Designing a minibinder for the bacterial ribosomal protein bL21

The target is the large ribosomal subunit protein bL21 from Bacteria, possibly one domain of it, and the binder is a 72-residue minibinder. Structures and binding calls alike are computed here; nobody has measured them.

Target sequence: MSKEYAVINAGSKQYVVSQGDILRIETVGKEKGEEITFTPIAIKNGDLLVTDKEVLKDKSVKGTVVRNGRAKKIVVFKMKRRKDERKKRGHRQNFTEVKITGIA

Starting design: GEEEELKEIALEALEIVKEILEKLGDKEANVFVVIERPDGKWYQVEIDYEVEDGEVYFDVYVYLIREEDENQ

Predicted complex (target, then binder):
């Protein structure tokens, strides 16, 4: 269980990240080694989950582009509340791989 | 085995997203959570949630991310 995390928007999706994570997000048009800064929509610090935009506007999540690439996402497990399953997930996707270097 | 571990990963991510849902109050979202296991494997868990008529629906998908061999 992560003890500290932030929630960021990248493209049309939200990502829960912690410092040191490496994750794949939608392509952002940046090159390896470039820095990306996100304004978080939530930060959990200790037991407190902060979502107040006035507090968060002065916070940042920083990451460094590790690489850009393409990969097939492979669903290895699923769990759902509904009976109906209509989506297929496992398509090749372009991504930017980012290492989260700080949440402050 | 492995299926039970994947379920644990899914449930861990879901608990995080449930807390976020309660605090942010959104009626729907598509949230990804990164889970790193002690053995160095990374998983990205996708959670679609929707609140409809006072009920919360979650669809949870676990993806293995450590792909794209750069060796050779």
């Amino acid at each position: 269980m992560s003890k500290e995390y932030a929630v960021i928007n990248a493209g049309s999706k939200q990502y829960v990240v912690s410092q040191g994570d490496i994750l794949r997000i939608e392509t952002v048009g940046k090159e390896k080694g470039e820095e990306i800064t996100f304004t978080p929509i939530a930060i959990k610090n200790g037991d407190l989950l902060v979502t107040d935009k006035e507090v968060l506007k002065d916070k940042s999540v920083k990451g460094t582009v590790v690489r850009n690439g393409r990969a097939k996402k492979i669903v290895v497990f699923k769990m759902k509340r509904r009976k109906d399953e209509r989506k297929k997930r496992g398509h090749r996707q372009n991504f930017t791989e980012v290492k989260i270097t700080g949440i402050a | 085995g492995e299926e039970e571990e994947l379920k644990e990963i899914a449930l861990e991510a879901l608990e995080i997203v449930k807390e976020i849902l309660e605090k942010l109050g959104d009626k729907e979202a598509n949230v990804f959570v990164v889970i790193e296991r002690p053995d160095g494997k990374w998983y990205q868990v996708e959670i679609d949630y929707e609140v409809e008529d006072g009920e919360v629906y979650f669809d949870v998908y676990v993806y293995l991310i450590r792909e794209e061999d750069e060796n050779q």

The binder is one long helix followed by three strands. In the starting model, the helix sets Leu6, Ala10, Leu11, Ile16 and Ile20 against a largely nonpolar patch of the target: Tyr5, Val7, Val16, Val76, Phe77 and Met79. Binder strand 1 pairs through its backbone with the target's Gln14 and Val16, and strand 3 does the same with target residues 76 to 81. Strand 2 brings Trp42 to the target's Ile22, Gln44 to Arg24, and the acids Glu46, Asp48 and Glu50 to the basic residues Arg82, Lys87 and Arg89.

Each design below changes one or two binder residues in the incumbent, the best design so far. An edit is carried forward only when its design replaces the incumbent.

1. The first edit is Q44N, in strand 2. The Gln44 side chain hydrogen-bonds to the backbone of the target's Arg24. How would you describe the impact of Q44N on binding? Prediction: negative, most likely, so the starting design remains the incumbent. Asn44 has no lasting contact with the target. Asparagine carries the same amide on a shorter side chain, so it probably falls short of the Arg24 backbone.

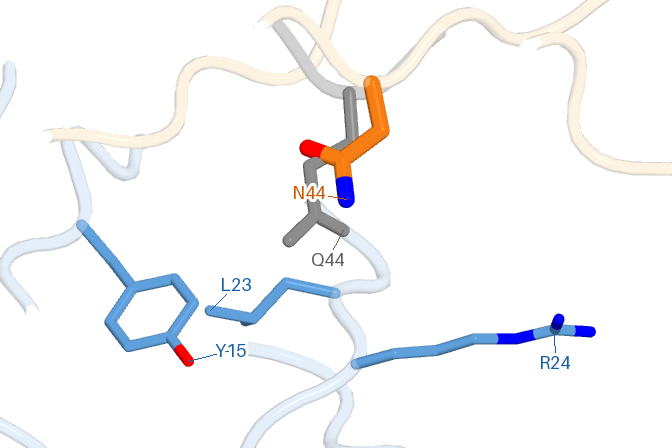
Q44N in close-up, with the old side chain in gray, the new one in orange and the target's Tyr15, Leu23 and Arg24 in blue. In every panel, a dashed line is a polar contact in that particular model; only those that persist from model to model count as bonds in the text.

2. This design pairs E46L in strand 2 with D59S in strand 3. Glu46 forms a salt bridge with the target's Arg89, and Asp59 rests against its Lys80. Rate E46L plus D59S as a modification to the binder's binding. Prediction: harmful, most likely; the incumbent stays. Leu46 only grazes the target's Lys88, and Ser59 has slight contact with Met79 and Lys80, while the binder's Phe58 gains contact with Met79. Both edits remove a negative charge facing a basic surface, which likely costs attraction, though the pair can't say which loss matters more.

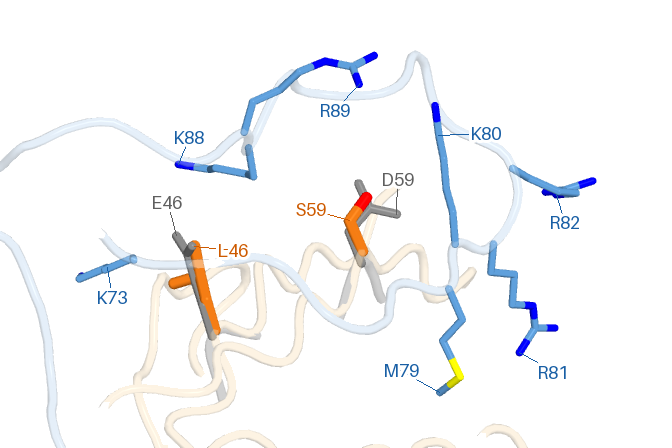
E46L and D59S in close-up, near the target's Lys80, Arg82, Lys88 and Arg89.

3. The edit is E67W, in the loop after strand 3. Glu67 sits at the margin, with only faint contact to the target's Arg24 and Arg67. Is E67W tolerated without loss of affinity? Prediction: yes, tolerated with affinity about unchanged, and the incumbent stays. Trp67 finds no lasting partner on the target. A large aromatic ring can add little where it has no surface to cover, which probably explains the flat result.

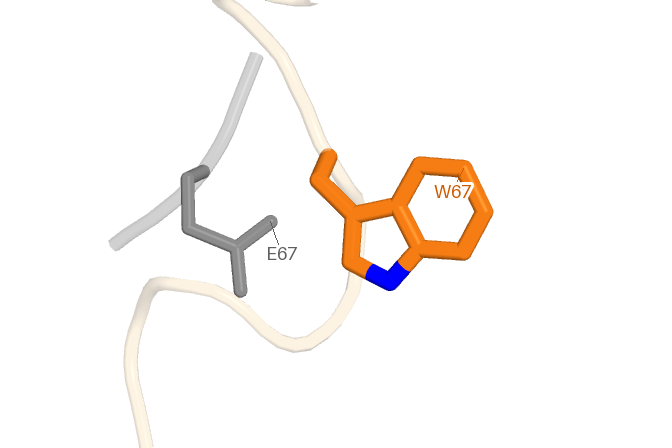
E67W in close-up, with the old binder laid onto the new pose and no target residue close enough to draw.

4. Here L6Y in the helix joins Q44K in strand 2. Leu6 nestles against the target's Val76 and Phe77, and Gln44 holds the backbone of its Arg24. How would you describe the combined impact of L6Y and Q44K on binding? Prediction: strongly negative, most likely; the incumbent stays. The model can't place this design on the target with any confidence, so there are no new contacts to read. Tyrosine brings a polar hydroxyl to a nonpolar patch and lysine replaces a neutral amide with a charge. Either could hurt, and the pair doesn't separate them.

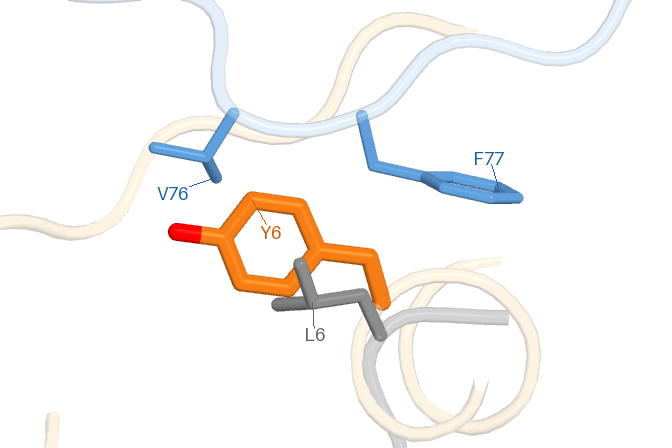
L6Y in close-up, with the variant laid onto the earlier design's pose beside the target's Val76 and Phe77.

5. Two glutamates change: E3M near the start of the helix and E70Q in the tail. Glu3 lies against the target's Phe77, and Glu70 touches nothing on the target. Rate E3M plus E70Q as a modification to the binder's binding. Prediction: harmful, most likely, and the incumbent stays. Yet Met3 still covers Phe77, Gln70 remains free of the target, and the binder's Tyr61 even gains contact with the target's Val75. The contacts don't explain the drop.

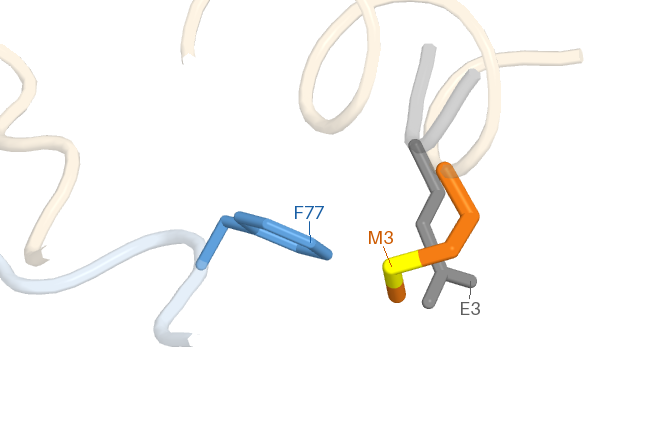
E3M in close-up, beside the target's Phe77.

6. The edit is V34P, in strand 1. Val34 sits against the target's Asp21 and Leu23. Is V34P tolerated without loss of affinity? Prediction: yes, and affinity even improves. The design becomes the new incumbent, so Pro34 is carried forward. Pro34 keeps both of Val34's contacts, as a compact nonpolar residue can. Elsewhere, the binder's Arg66 now forms a salt bridge with the target's Glu97, although it also comes near the like-charged Arg67. That new pairing of opposite charges may be part of the gain.

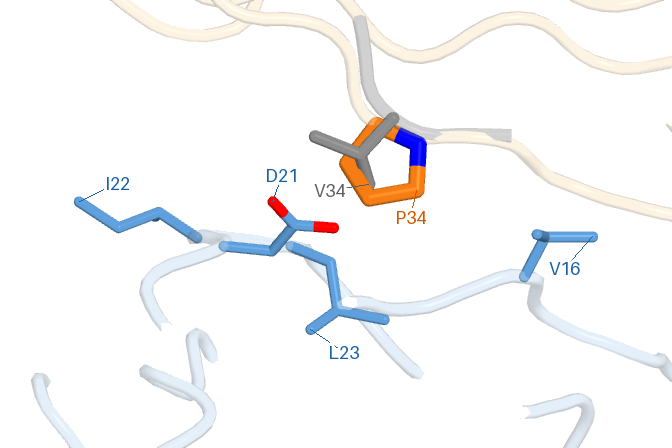
V34P in close-up, near the target's Val16, Asp21, Ile22 and Leu23.

7. This design combines I16K in the helix with E50Y in strand 2. Ile16 rests on the target's Tyr5 and Val16, and Glu50 forms a salt bridge with its Arg82. How would you describe the joint impact of I16K and E50Y on binding? Prediction: negligible, most likely; the incumbent stays. Lys16 keeps Tyr5 but gives up Val16, and Tyr50 has no lasting target contact. On paper that is a net loss, and the contacts don't show what makes up for it.

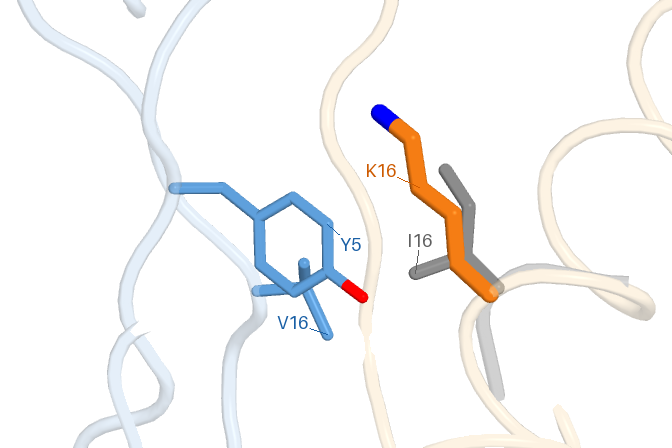
I16K in close-up, beside the target's Tyr5 and Val16.

8. The edit is K7R, in the helix. Lys7 lies along the target's Phe77. Rate K7R as a modification to the binder's binding. Prediction: neutral, most likely, with the incumbent unchanged. Arg7 covers the same phenylalanine, and the binder's Phe58 gains a backbone pairing with the target's Arg81. Lysine and arginine are both long and positively charged, so a near-even result is unsurprising.

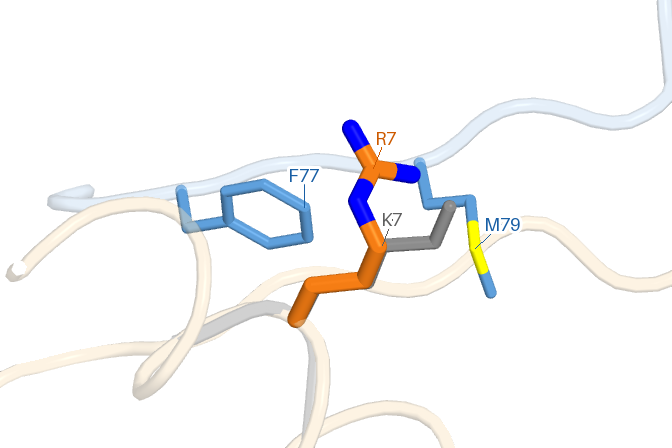
K7R in close-up, near the target's Phe77 and Met79.

9. Position 34 changes again with P34R. Pro34, now part of the incumbent, sits against the target's Asp21 and Leu23. Is P34R tolerated without loss of affinity? Prediction: no, affinity is lost, and Pro34 stays. Arg34 hydrogen-bonds to the backbone of the target's Ile22, and Glu46 regains its salt bridge with Arg89. Against that, the binder's Trp42 loses Asp21 and Ile22, and Gln44 loses the Arg24 backbone. A long charged side chain probably fits poorly where a compact nonpolar one sat, disturbing its neighbors.

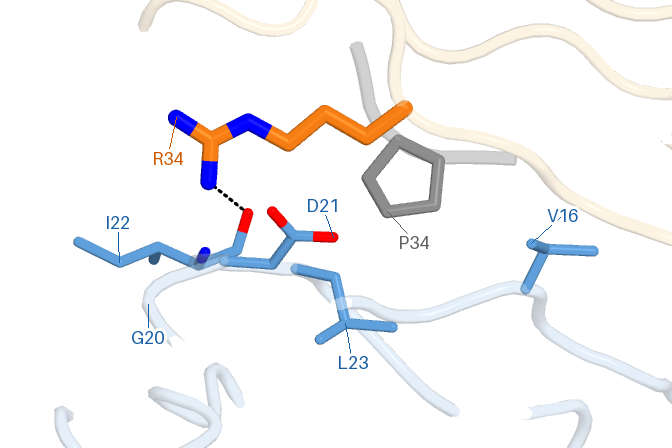
P34R in close-up, near the target's Gly20, Asp21, Ile22 and Leu23.

10. The edit is E36Q, at the far end of strand 1. Glu36 has no lasting contact with the target. How would you describe the impact of E36Q on binding? Prediction: negligible, most likely; the incumbent stays. Gln36 is equally remote, while the binder's Phe58 and Asp59 pick up contacts with the target's Arg81 and Lys80. Removing a charge that touches nothing likely has little to act on.

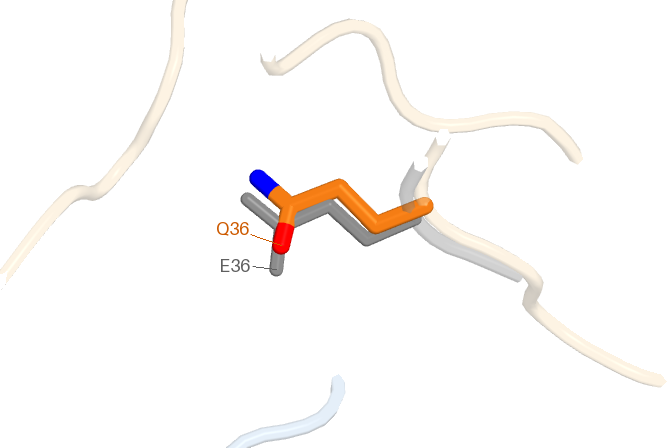
E36Q in close-up, with no target residue close enough to draw.

11. This design joins V31L in strand 1 to I65E in strand 3. Val31 covers the target's Gln14, while Ile65 rests on its Arg24 and also bonds to it through the backbone. Rate V31L plus I65E as a modification to the binder's binding. Prediction: strongly harmful, most likely; the incumbent stays. Leu31 still covers Gln14, and Glu65 gains a salt bridge with Arg24. But the binder's Asn30 loses its backbone pairing with Gln14, Pro34 loses Asp21, and Gln44 drops the Arg24 backbone for Lys73. The new charge pair apparently doesn't repay those losses, though the blame can't be split between the edits.

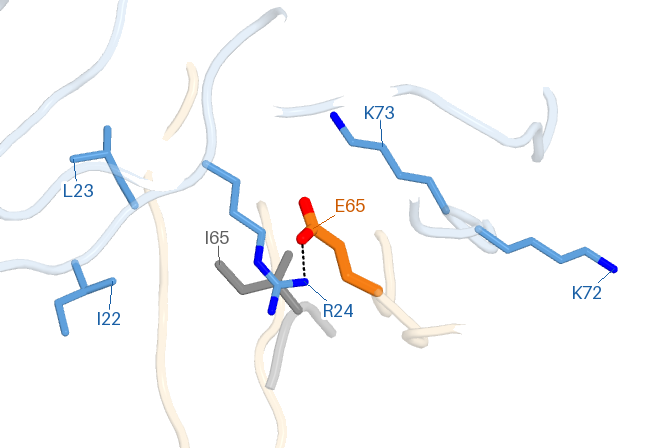
I65E in close-up, near the target's Leu23, Arg24 and Lys73.

12. The edits are N30H in strand 1 and F58L in strand 3. Asn30 pairs through its backbone with the target's Gln14, and Phe58 lightly brushes Met79 and Lys80. Is the pair N30H and F58L tolerated without loss of affinity? Prediction: yes, tolerated with affinity about unchanged, and the incumbent stays. His30 keeps the Gln14 pairing and adds contact with Lys13, while Leu58 only skims Lys80. Some contacts made by the binder's Tyr43, Val60 and Val62 disappear. The gains and losses may roughly cancel.

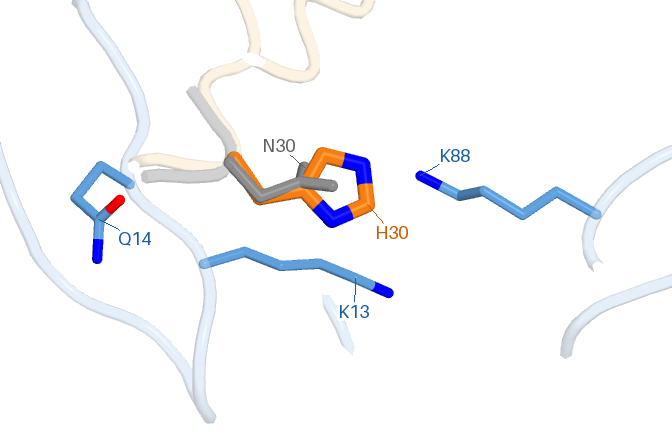
N30H in close-up, near the target's Lys13, Gln14 and Lys88.

13. The edit is V31I, in strand 1. Val31 lies over the target's Gln14. How would you describe the impact of V31I on binding? Prediction: negligible, most likely; the incumbent stays. Ile31 covers Gln14 just as valine does, and the binder's Phe58 and Asp59 gain contacts with Arg81 and Lys80. One extra carbon on an already nonpolar side chain is a small change, which fits the result.

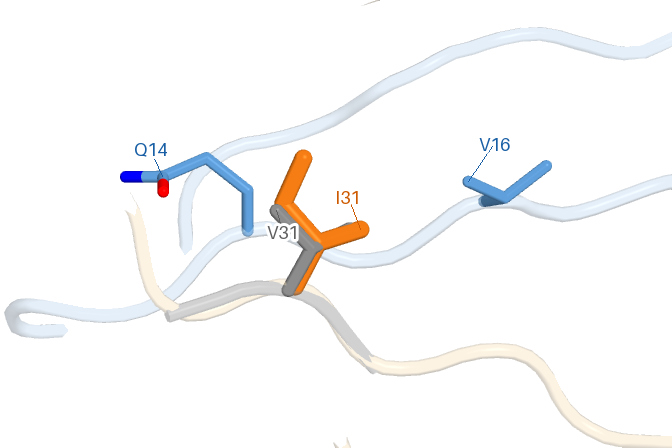
V31I in close-up, near the target's Gln14 and Val16.

14. The edit is E50L, in strand 2. Glu50 forms a salt bridge with the target's Arg82. Rate E50L as a modification to the binder's binding. Prediction: neutral, most likely, and the incumbent stays. Leu50 gives up the charge pair but still lies against Arg82. Contact with the carbon-rich part of the arginine side chain may stand in for the lost attraction.

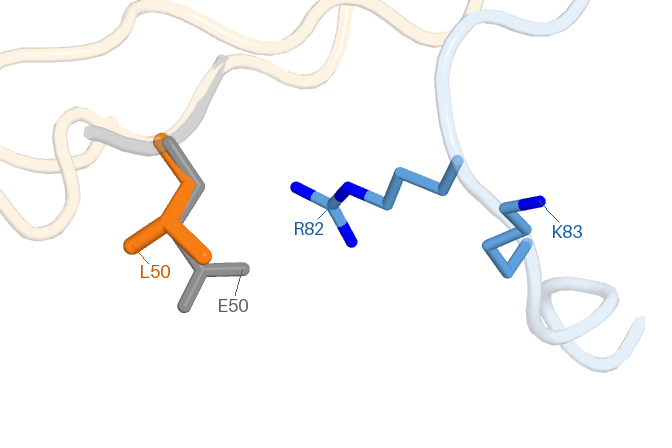
E50L in close-up, near the target's Arg82 and Lys83.

15. The edit is R66E, at the end of strand 3. Arg66 covers the target's Ile22 and forms a salt bridge with its Glu97, though it sits near the like-charged Arg67. Is R66E tolerated without loss of affinity? Prediction: no, affinity is lost, and the incumbent stays. Glu66 bonds to Arg24 through its backbone and touches Ile74, but Ile65 loses its own backbone bond to Arg24. Reversing the charge removes the attraction to Glu97, a likely reason for the drop.

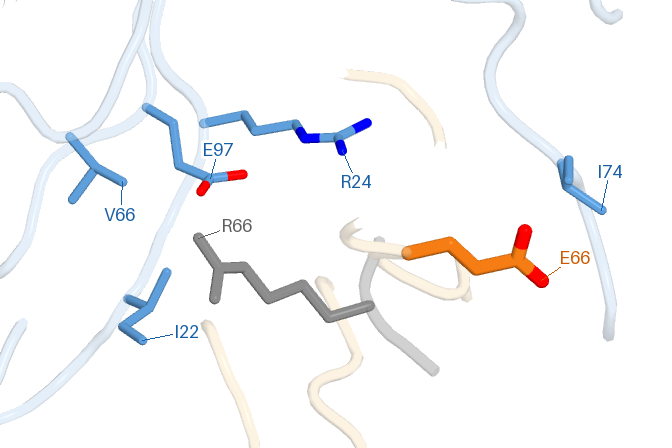
R66E in close-up, near the target's Ile22, Arg24, Ile74 and Glu97.

16. Two neighbors in strand 2 change: D48N and Y49D. In the incumbent, Asp48 makes only marginal contact with the target's Arg82, and Tyr49 makes none that lasts. How would you describe the joint impact of D48N and Y49D on binding? Prediction: negligible, most likely; the incumbent stays. Neither Asn48 nor Asp49 gains a lasting partner, while the binder's Leu24 picks up the target's Ile41. With so little contact before or after, a flat result is reasonable.

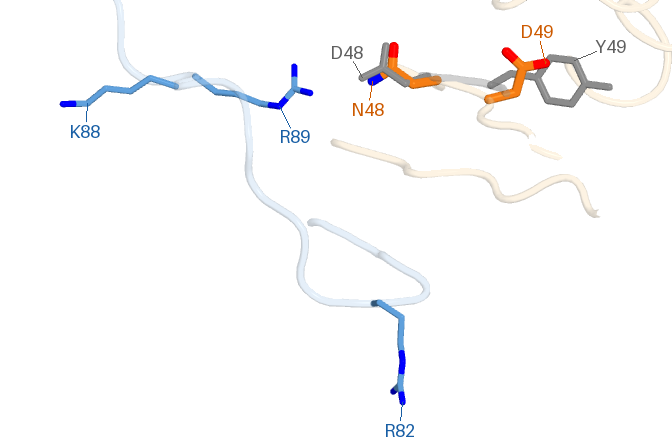
D48N and Y49D in close-up, near the target's Arg82, Lys88 and Arg89.

17. The edit is V31S, in strand 1. Val31 covers the target's Gln14. Rate V31S as a modification to the binder's binding. Prediction: neutral, most likely; the incumbent stays. Ser31 trades that nonpolar contact for a hydrogen bond to Gln14, and the binder's Asp59 gains Lys80. Glutamine has both a polar amide and a carbon chain, so it can plausibly accept either kind of partner.

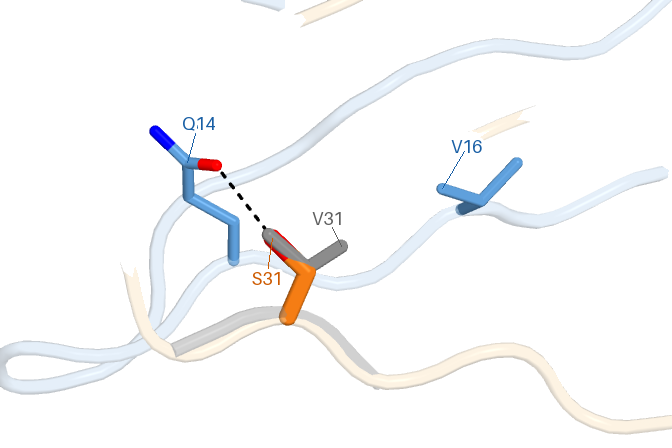
V31S in close-up, near the target's Gln14 and Val16.

18. This design combines L21R in the helix with V60T in strand 3. Leu21 has no lasting target contact, while Val60 pairs through its backbone with the target's Met79 and rests against it. Is the pair L21R and V60T tolerated without loss of affinity? Prediction: yes, and affinity even improves. The design becomes the new incumbent, carrying both edits. Arg21 still touches nothing on the target, and Thr60 keeps both Met79 contacts. Elsewhere, the binder's Asp26 gains a hydrogen bond to Gln14 and Gln44 settles against Leu23 and Arg24, while Ile65 and Arg66 each lose a contact. The gains may outweigh the losses, but the pair doesn't show which edit helps.

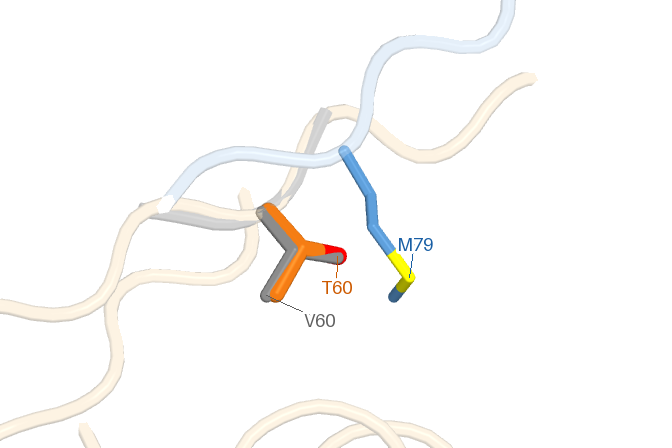
V60T in close-up, beside the target's Met79.

The best design overall is this one, the starting sequence with V34P, L21R and V60T. It is predicted to bind far better than the start, with a confidently modelled interface.

Final design: GEEEELKEIALEALEIVKEIREKLGDKEANVFVPIERPDGKWYQVEIDYEVEDGEVYFDTYVYLIREEDENQ

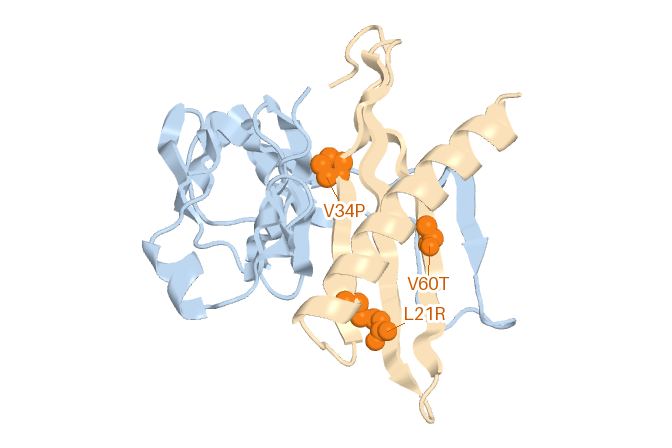
The whole final complex, with the target in pale blue, the binder in pale orange and the side chains that differ from the start as orange spheres.

What does this target want from a binder? The predictions favor a nonpolar helix face, with Leu6, Ala10, Leu11, Ile16 and Ile20 covering the patch around Tyr5, Val16, Val76 and Phe77. L6Y appears only in a design that fails badly alongside Q44K, so keeping Leu6 is the cautious choice. Position 16 looks more forgiving, since lysine there holds even in a paired design.

Along the strands, backbone pairing with the target's Gln14, Val16 and residues 74 to 81 carries much of the modelled interface. Position 44 wants glutamine, long enough to reach the Arg24 backbone; asparagine alone is predicted to be worse. Position 34 wants a compact nonpolar residue, with proline favored over valine and arginine disfavored. Position 66 wants a positive charge near the target's Glu97, not a negative one. Position 31 accepts valine, isoleucine or serine; leucine is tried only beside I65E, so that strongly harmful pair leaves both edits in doubt.

Acids facing the target's lysines and arginines make sense, but not every one is essential. Glu50 can become leucine at no predicted cost, whereas losing Glu46 and Asp59 together is harmful. Edits at positions 36 and 67, out at the margins, change little. The things to avoid are shortening Gln44, putting a long charged side chain at position 34 and reversing the charge at position 66.